# Side-chain changes in a nanobody designed against RelE

A helical lysine, flanked by two acidic binder side chains, marked the modelled binding site on RelE, an addiction module toxin from Bacillota.

Target sequence: MNKITFESYKRKNGHDEFIEWIQKLPKKDSAKLLRIIKETEVNGMLVAQRLKWVKKIDTNLYELRSKVGSNIQRAIYFHVVNGRYVITHGFTKKNAKTPLHEIEHAKEIRKEWYNHEN

Starting nanobody (VHH): QVQLQESGGGLVQPGGSLRLSCAASGSNLMLYDVGWYRQAPGKQREPVAISENDGTTRYAEPVKGRFTISRDNAQNKVYLQMNSLKPEDTAVYYCWLKAILGGRESWGQGTQVTVSS

Backbone model:
Amino acid sequence: MNKITFESYKRKNGHDEFIEWIQKLPKKDSAKLLRIIKETEVNGMLVAQRLKWVKKIDTNLYELRSKVGSNIQRAIYFHVVNGRYVITHGFTKKNAKTPLHEIEHAKEIRKEWYNHEN
Amino acid sequence: QVQLQESGGGLVQPGGSLRLSCAASGSNLMLYDVGWYRQAPGKQREPVAISENDGTTRYAEPVKGRFTISRDNAQNKVYLQMNSLKPEDTAVYYCWLKAILGGRESWGQGTQVTVSS
């Protein structure tokens, strides 16, 4: 049985784009998003999808979704193997649809991750 | 890499109080669940008090109402206020962190608490 685990991508220089971003969010927004990550790990992807905590946005690209009042936060992640998932970055949603540049940025990070892992 | 250093342990009489402190370096505590575990001689390490990153606290039944966990994210400190201490609270107390991302645990070296008349 594979445990679900989220990690965030850390560059060789030690910078983690997701962590740097989430630390700047209002306290309730960061806590809510982190709680959704924890609950997704516990409950699994099927439950998370039913509860609309996660959504597929492209081939092997997904987003974690949280909301506090009018504040909408998203974190893009991809699947590696078994229960391992890697968060590329987060952003605050201003429009109804995820901007294309966020998807392209996530694809760039996913490519970097595979190059460093191997 | 997070490093943890406990302090505030010692010898105290039954009914007394101690305040444990844990200094965390190399991390932002908002990204962690934090807590205290203890291990008495010949027993397994057990959870005592946990403060989740969202402010939720949980306590082991033997310490409810007597122990209070708190955290200071700005100073990267975790505290355990222990009141009404009993001989059965005698143990090595360990500071504990669990990263929300990746789930990695970090442990301090421990601080001895001895409750004895």

All structures and binding outcomes were computed, and none was measured experimentally. Residues are numbered sequentially along each chain, not by an antibody scheme.

That lysine, target Lys38, formed salt bridges with binder Asp33 and Glu52, while target Arg35 paired with binder Asp54. The binder's Met30, Leu31, Ile100 and Leu101 lay against the target's helices, and its Gly102 made a backbone-to-backbone hydrogen bond with Phe6 on a target strand.

## 1. N28I

N28I, in CDR1, was predicted to bind better than the starting design and was carried forward. Binder Asn28 had only grazed target Gln23, whereas isoleucine packed against it, probably offering a better surface for the glutamine's methylene groups. Elsewhere, binder Leu101 exchanged contact with target Ile19 for Phe6, and the backbone of binder Gly102 gained a hydrogen bond to target Glu41.

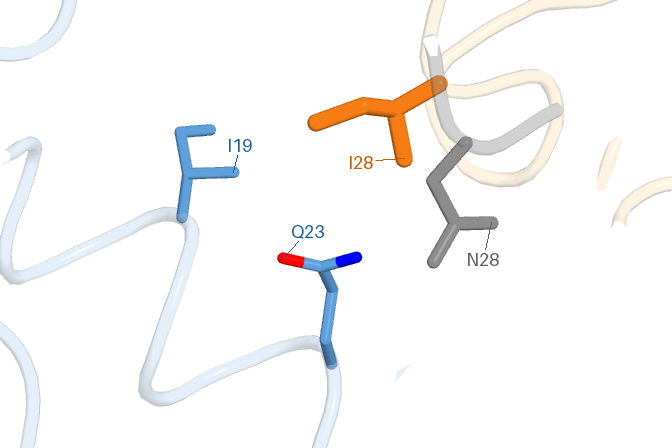
N28I beside target Ile19 and Gln23, with the old side chain gray, the new one orange and target residues blue. Here and below, any dashes link polar atoms that lie close in one sampled model; a bond that most other predictions lack is treated as absent in the text.

## 2. M30H

With M30H, in CDR1, predicted binding was far weaker than for the best design so far. Binder Met30 had rested on target Ile22 and Gln23, and the variant could not be placed reliably. The polar imidazole may have been a poor substitute for a hydrophobic side chain here.

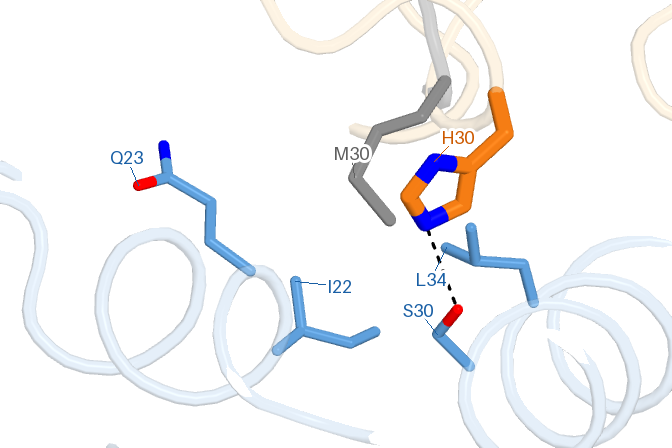
M30H with target Ile22, Gln23, Ser30 and Leu34.

## 3. L101F

The CDR3 change L101F was expected to hurt greatly. Binder Leu101 had nestled among target Phe6, Phe18 and Ile37, where strand and helices meet. No dependable pose emerged with phenylalanine, whose rigid ring may have been too large for this hydrophobic patch.

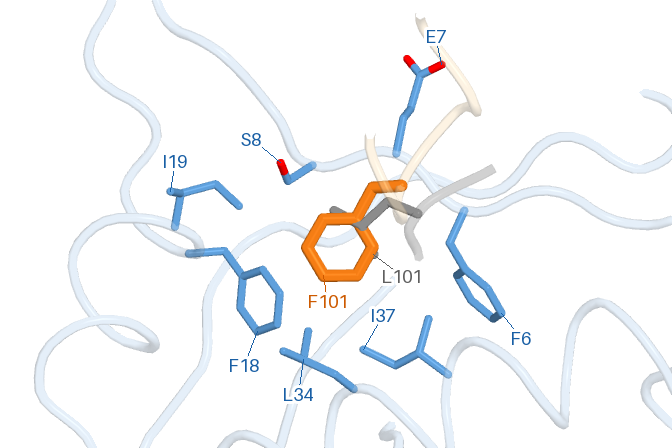
L101F among target residues including Phe6, Phe18, Ile19 and Ile37.

## 4. E52Q

The variant carrying E52Q, in CDR2, was expected to be a weaker binder. In this background both glutamate and glutamine only brushed target Lys38, so direct contacts did not explain the loss. Removing a negative charge may have reduced longer-range attraction to this basic helix.

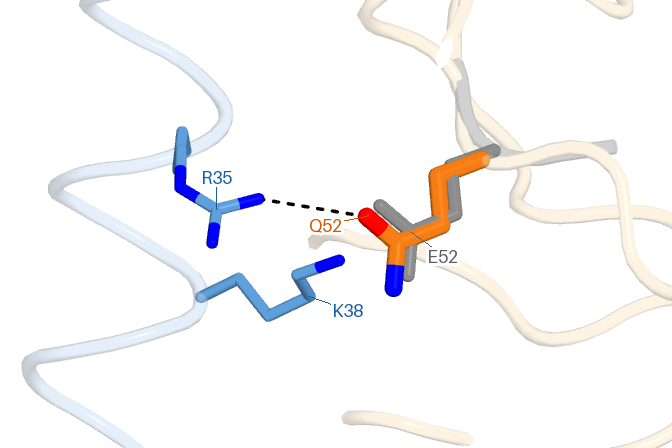
E52Q near target Arg35 and Lys38.

## 5. D54L

D54L, in CDR2, was predicted to bind much worse. Binder Asp54 had formed a salt bridge with target Arg35; leucine instead packed on target Leu34 and Arg35 and made a backbone hydrogen bond to the latter. Target Lys38 also lost its contacts with binder Asp33 and Ile100, and binder Leu101 left target Phe6. The added packing apparently could not offset these losses.

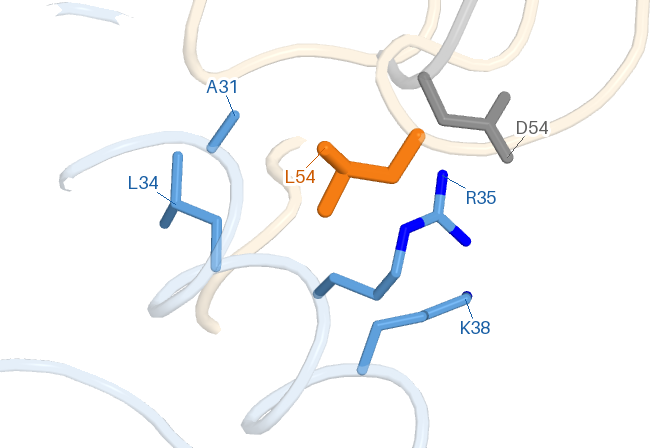
D54L with target Ala31, Leu34, Arg35 and Lys38, the old binder superimposed on the new pose.

## 6. G102Y

G102Y, in CDR3, left predicted binding essentially unchanged, and glycine was kept. Tyrosine preserved the backbone pairing with target Phe6 but gave up the bond to target Glu41. It leaned on target Glu7 and hydrogen-bonded to the backbone of target Ser8, while binder Ile100 reached target Ile37. The main chain may have mattered more here than the side chain.

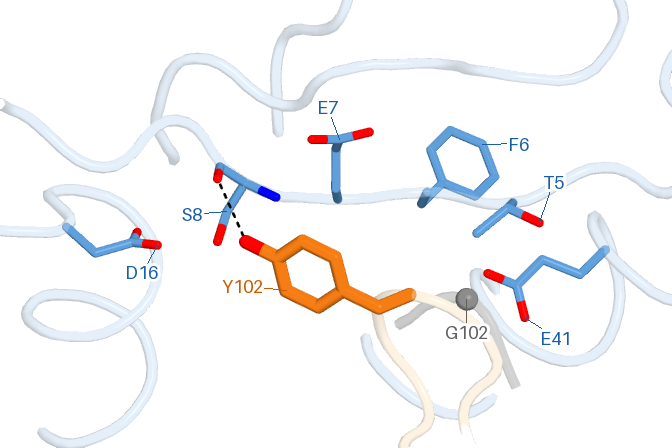
G102Y with target residues including Phe6, Glu7, Ser8 and Glu41.

## 7. I100K

Predicted binding was much weaker after I100K, in CDR3. Binder Ile100 had packed on target Leu34 and Lys38, and the variant's placement was uncertain. Lysine plausibly sacrificed hydrophobic contact while bringing a positive charge toward an already basic helix.

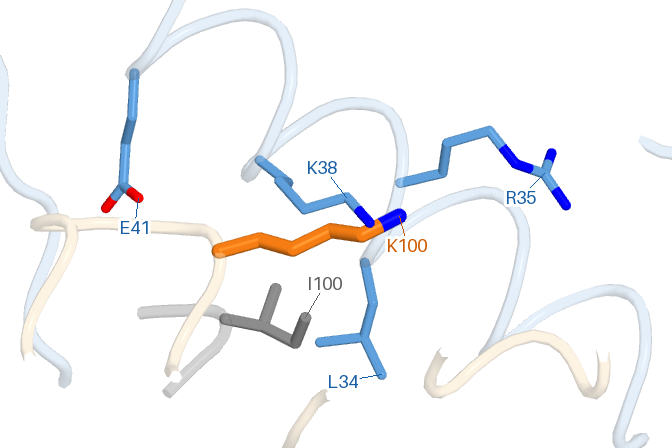
I100K with target Leu34, Arg35, Lys38 and Glu41, the variant superimposed on the earlier design's pose.

## 8. N53H

N53H, in CDR2, was expected to help and joined N28I in the best design so far. Binder Asn53 had merely skimmed target Ala31, Leu34 and Lys38. Histidine packed against target Ala31, Leu34 and Arg35 and hydrogen-bonded to the Ala31 backbone. Its ring seemed to cover more of the helix while retaining a polar group for bonding.

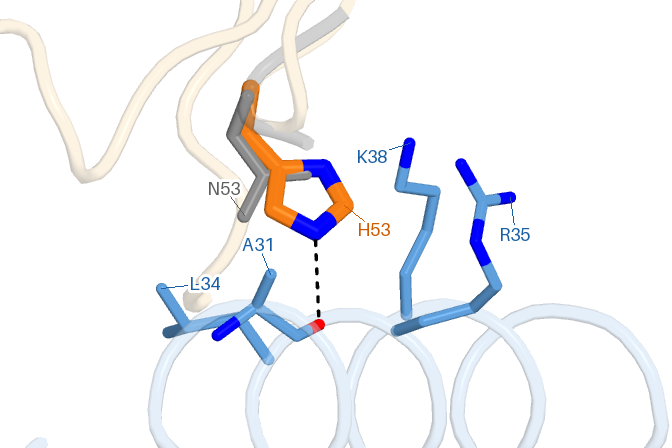
N53H beside target Ala31, Leu34, Arg35 and Lys38.

## 9. M30F

The M30F variant was predicted to bind about equally well, so methionine stayed. Phenylalanine kept the contacts with target Ile22 and Gln23 and added Leu34. Binder His53 gained packing on target Lys38, binder Leu101 moved from target Phe6 to Ile19, and binder Gly102 lost its bond to target Glu41. Since a ring was tolerated, polarity seemed the likelier problem in round 2.

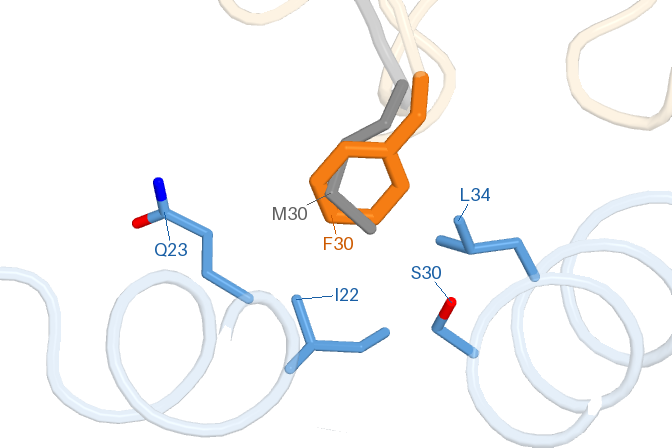
M30F with target Ile22, Gln23, Ser30 and Leu34.

## 10. L31S

L31S, in CDR1, was expected to give a far weaker binder. Binder Leu31 had spanned target Ile19 and Leu34, and the variant found no reliable pose. A small, polar serine probably could not cover these two hydrophobic side chains.

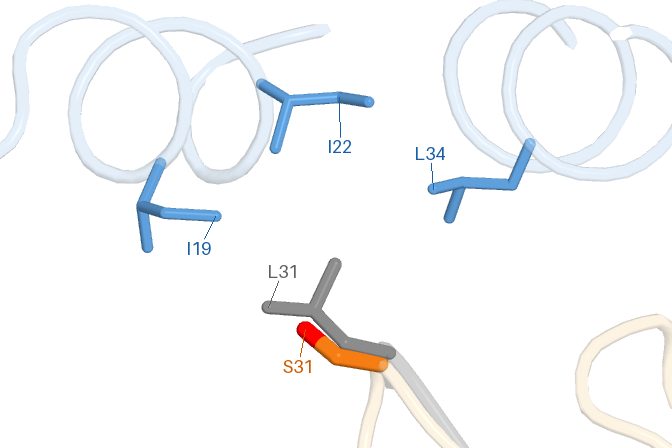
L31S with target Ile19, Ile22 and Leu34, the variant superimposed on the earlier design's pose.

## 11. L31I

L31I was predicted to bind far worse. The complex was too uncertain to show what became of leucine's contacts with target Ile19 and Leu34. Isoleucine matches leucine in size but branches closer to the backbone, which suggested that shape mattered as well as hydrophobicity.

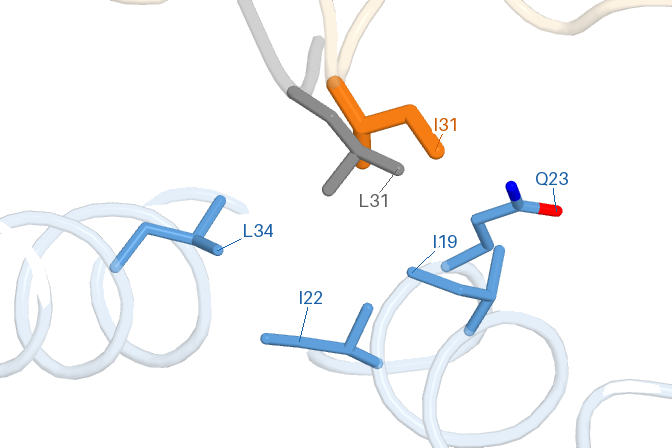
L31I near target Ile19, Ile22, Gln23 and Leu34.

## 12. L31R

With L31R, predicted binding was much weaker. The binder shifted, and in place of leucine's packing on target Ile19 and Leu34, arginine formed a salt bridge with target Asp16, bonded to the backbone of target Ser8 and lay against the like-charged target Lys10. Binder His53, Asp54 and Leu101 gained contacts with target Gln23, Lys27 and Glu7, respectively. However, binder Ile28 left target Gln23, and the salt bridges from binder Asp33 to target Lys38 and from binder Glu52 to target Arg35 broke. The new arrangement appeared to be a poor replacement, and leucine was retained.

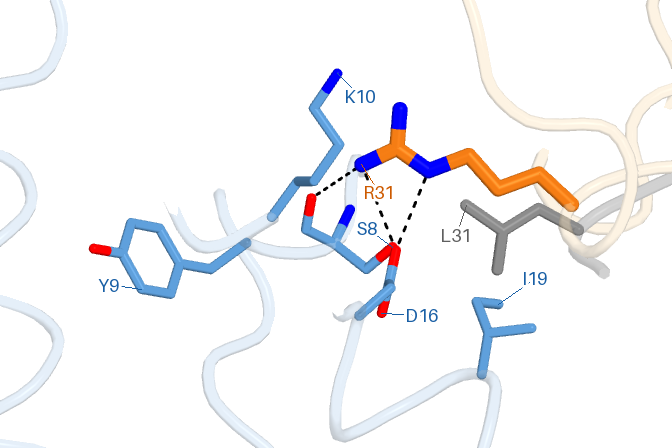
L31R with target Ser8, Tyr9, Lys10, Asp16 and Ile19, the old binder superimposed on the new pose.

## 13. I28K

I28K made no appreciable difference to predicted binding and was not adopted. Lysine packed on target Gln23, as isoleucine had. Its methylene chain presumably supplied a similar surface, with the charge tolerated at this position.

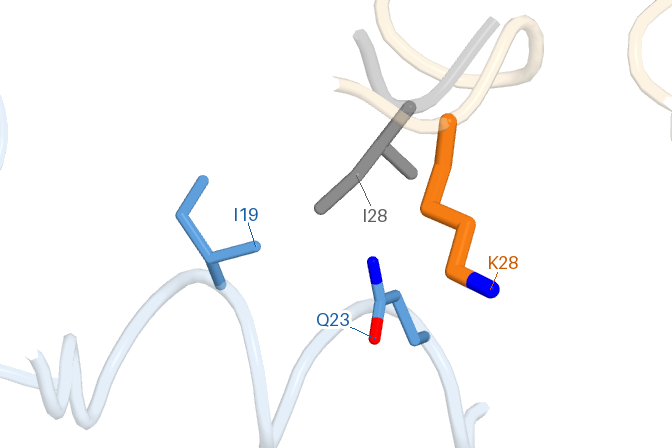
I28K beside target Ile19 and Gln23.

## 14. T56I

T56I, in CDR2, was predicted to bind better and was kept alongside N28I/N53H. Binder Thr56 had made no consistent target contact, and isoleucine only just reached target Arg35. Binder His53 gained packing on target Lys38, binder Leu101 traded target Phe6 and Ile37 for Ile19, and binder Gly102 lost its bond to target Glu41. These contacts did not clearly explain the gain, which may have been indirect.

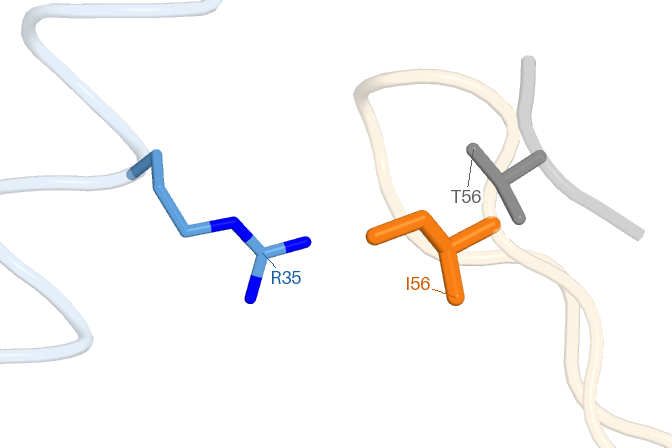
T56I near target Arg35.

## 15. D54V

D54V was expected to hurt severely. Valine touched target Arg35 but could not replace aspartate's salt bridge. Binder Glu52 also lost its bridge to that arginine, binder His53 its bond to target Ala31, and binder Met30 its packing on target Gln23, although binder Leu101 regained target Ile37. Together with round 5, this pointed to a need for negative charge at position 54.

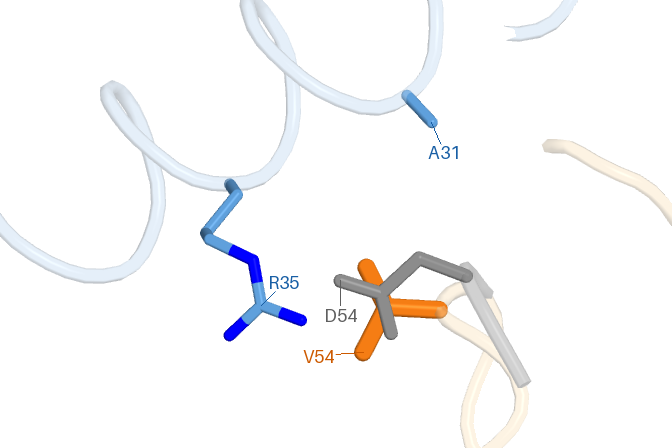
D54V with target Ala31 and Arg35.

## 16. H53T

Predicted binding was weaker with H53T, so histidine remained. Binder His53 had packed on target Ala31, Leu34, Arg35 and Lys38, hydrogen-bonding to Lys38 and to the backbones of Ala31 and Arg35. Threonine kept only the Leu34 contact and was probably too short to make the others.

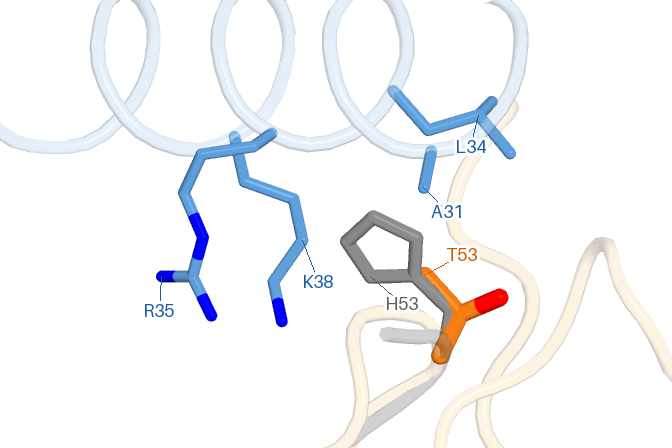
H53T beside target Ala31, Leu34, Arg35 and Lys38.

## The final design and the target's preferences

The best design overall carried N28I/N53H/T56I. It was predicted to bind far better than the starting nanobody, and its interface was modelled with confidence.

Final sequence: QVQLQESGGGLVQPGGSLRLSCAASGSILMLYDVGWYRQAPGKQREPVAISEHDGITRYAEPVKGRFTISRDNAQNKVYLQMNSLKPEDTAVYYCWLKAILGGRESWGQGTQVTVSS

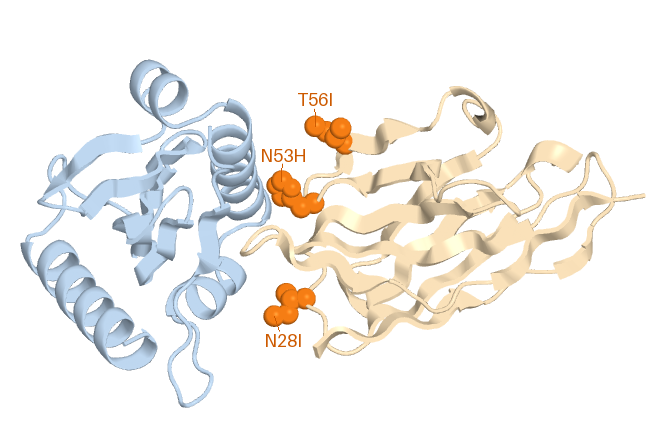
The final complex, with RelE pale blue, the binder pale orange and the N28I/N53H/T56I side chains as orange spheres.

The predictions favored acidic residues facing target Arg35 and Lys38. Binder Asp33 paired with the lysine, Asp54 with the arginine and Glu52 with both, while binder His53 packed and hydrogen-bonded along the same helix. They also favored aliphatic side chains on the neighboring surface: binder Leu31 on target Ile19 and Leu34, binder Ile100 on target Leu34 and Lys38, and binder Leu101 on target Phe18 and Ile19.

Other binder positions allowed more choice. Position 28 accepted isoleucine or lysine, position 30 methionine or phenylalanine, and position 102 glycine or tyrosine, both of which kept the backbone bond to target Phe6. Isoleucine was preferred to threonine at position 56, for unclear reasons. The predictions argued against removing the charge at binder position 52 or 54, shortening residue 53, placing histidine at 30 or lysine at 100, enlarging Leu101 to phenylalanine, or replacing Leu31, even with its isomer.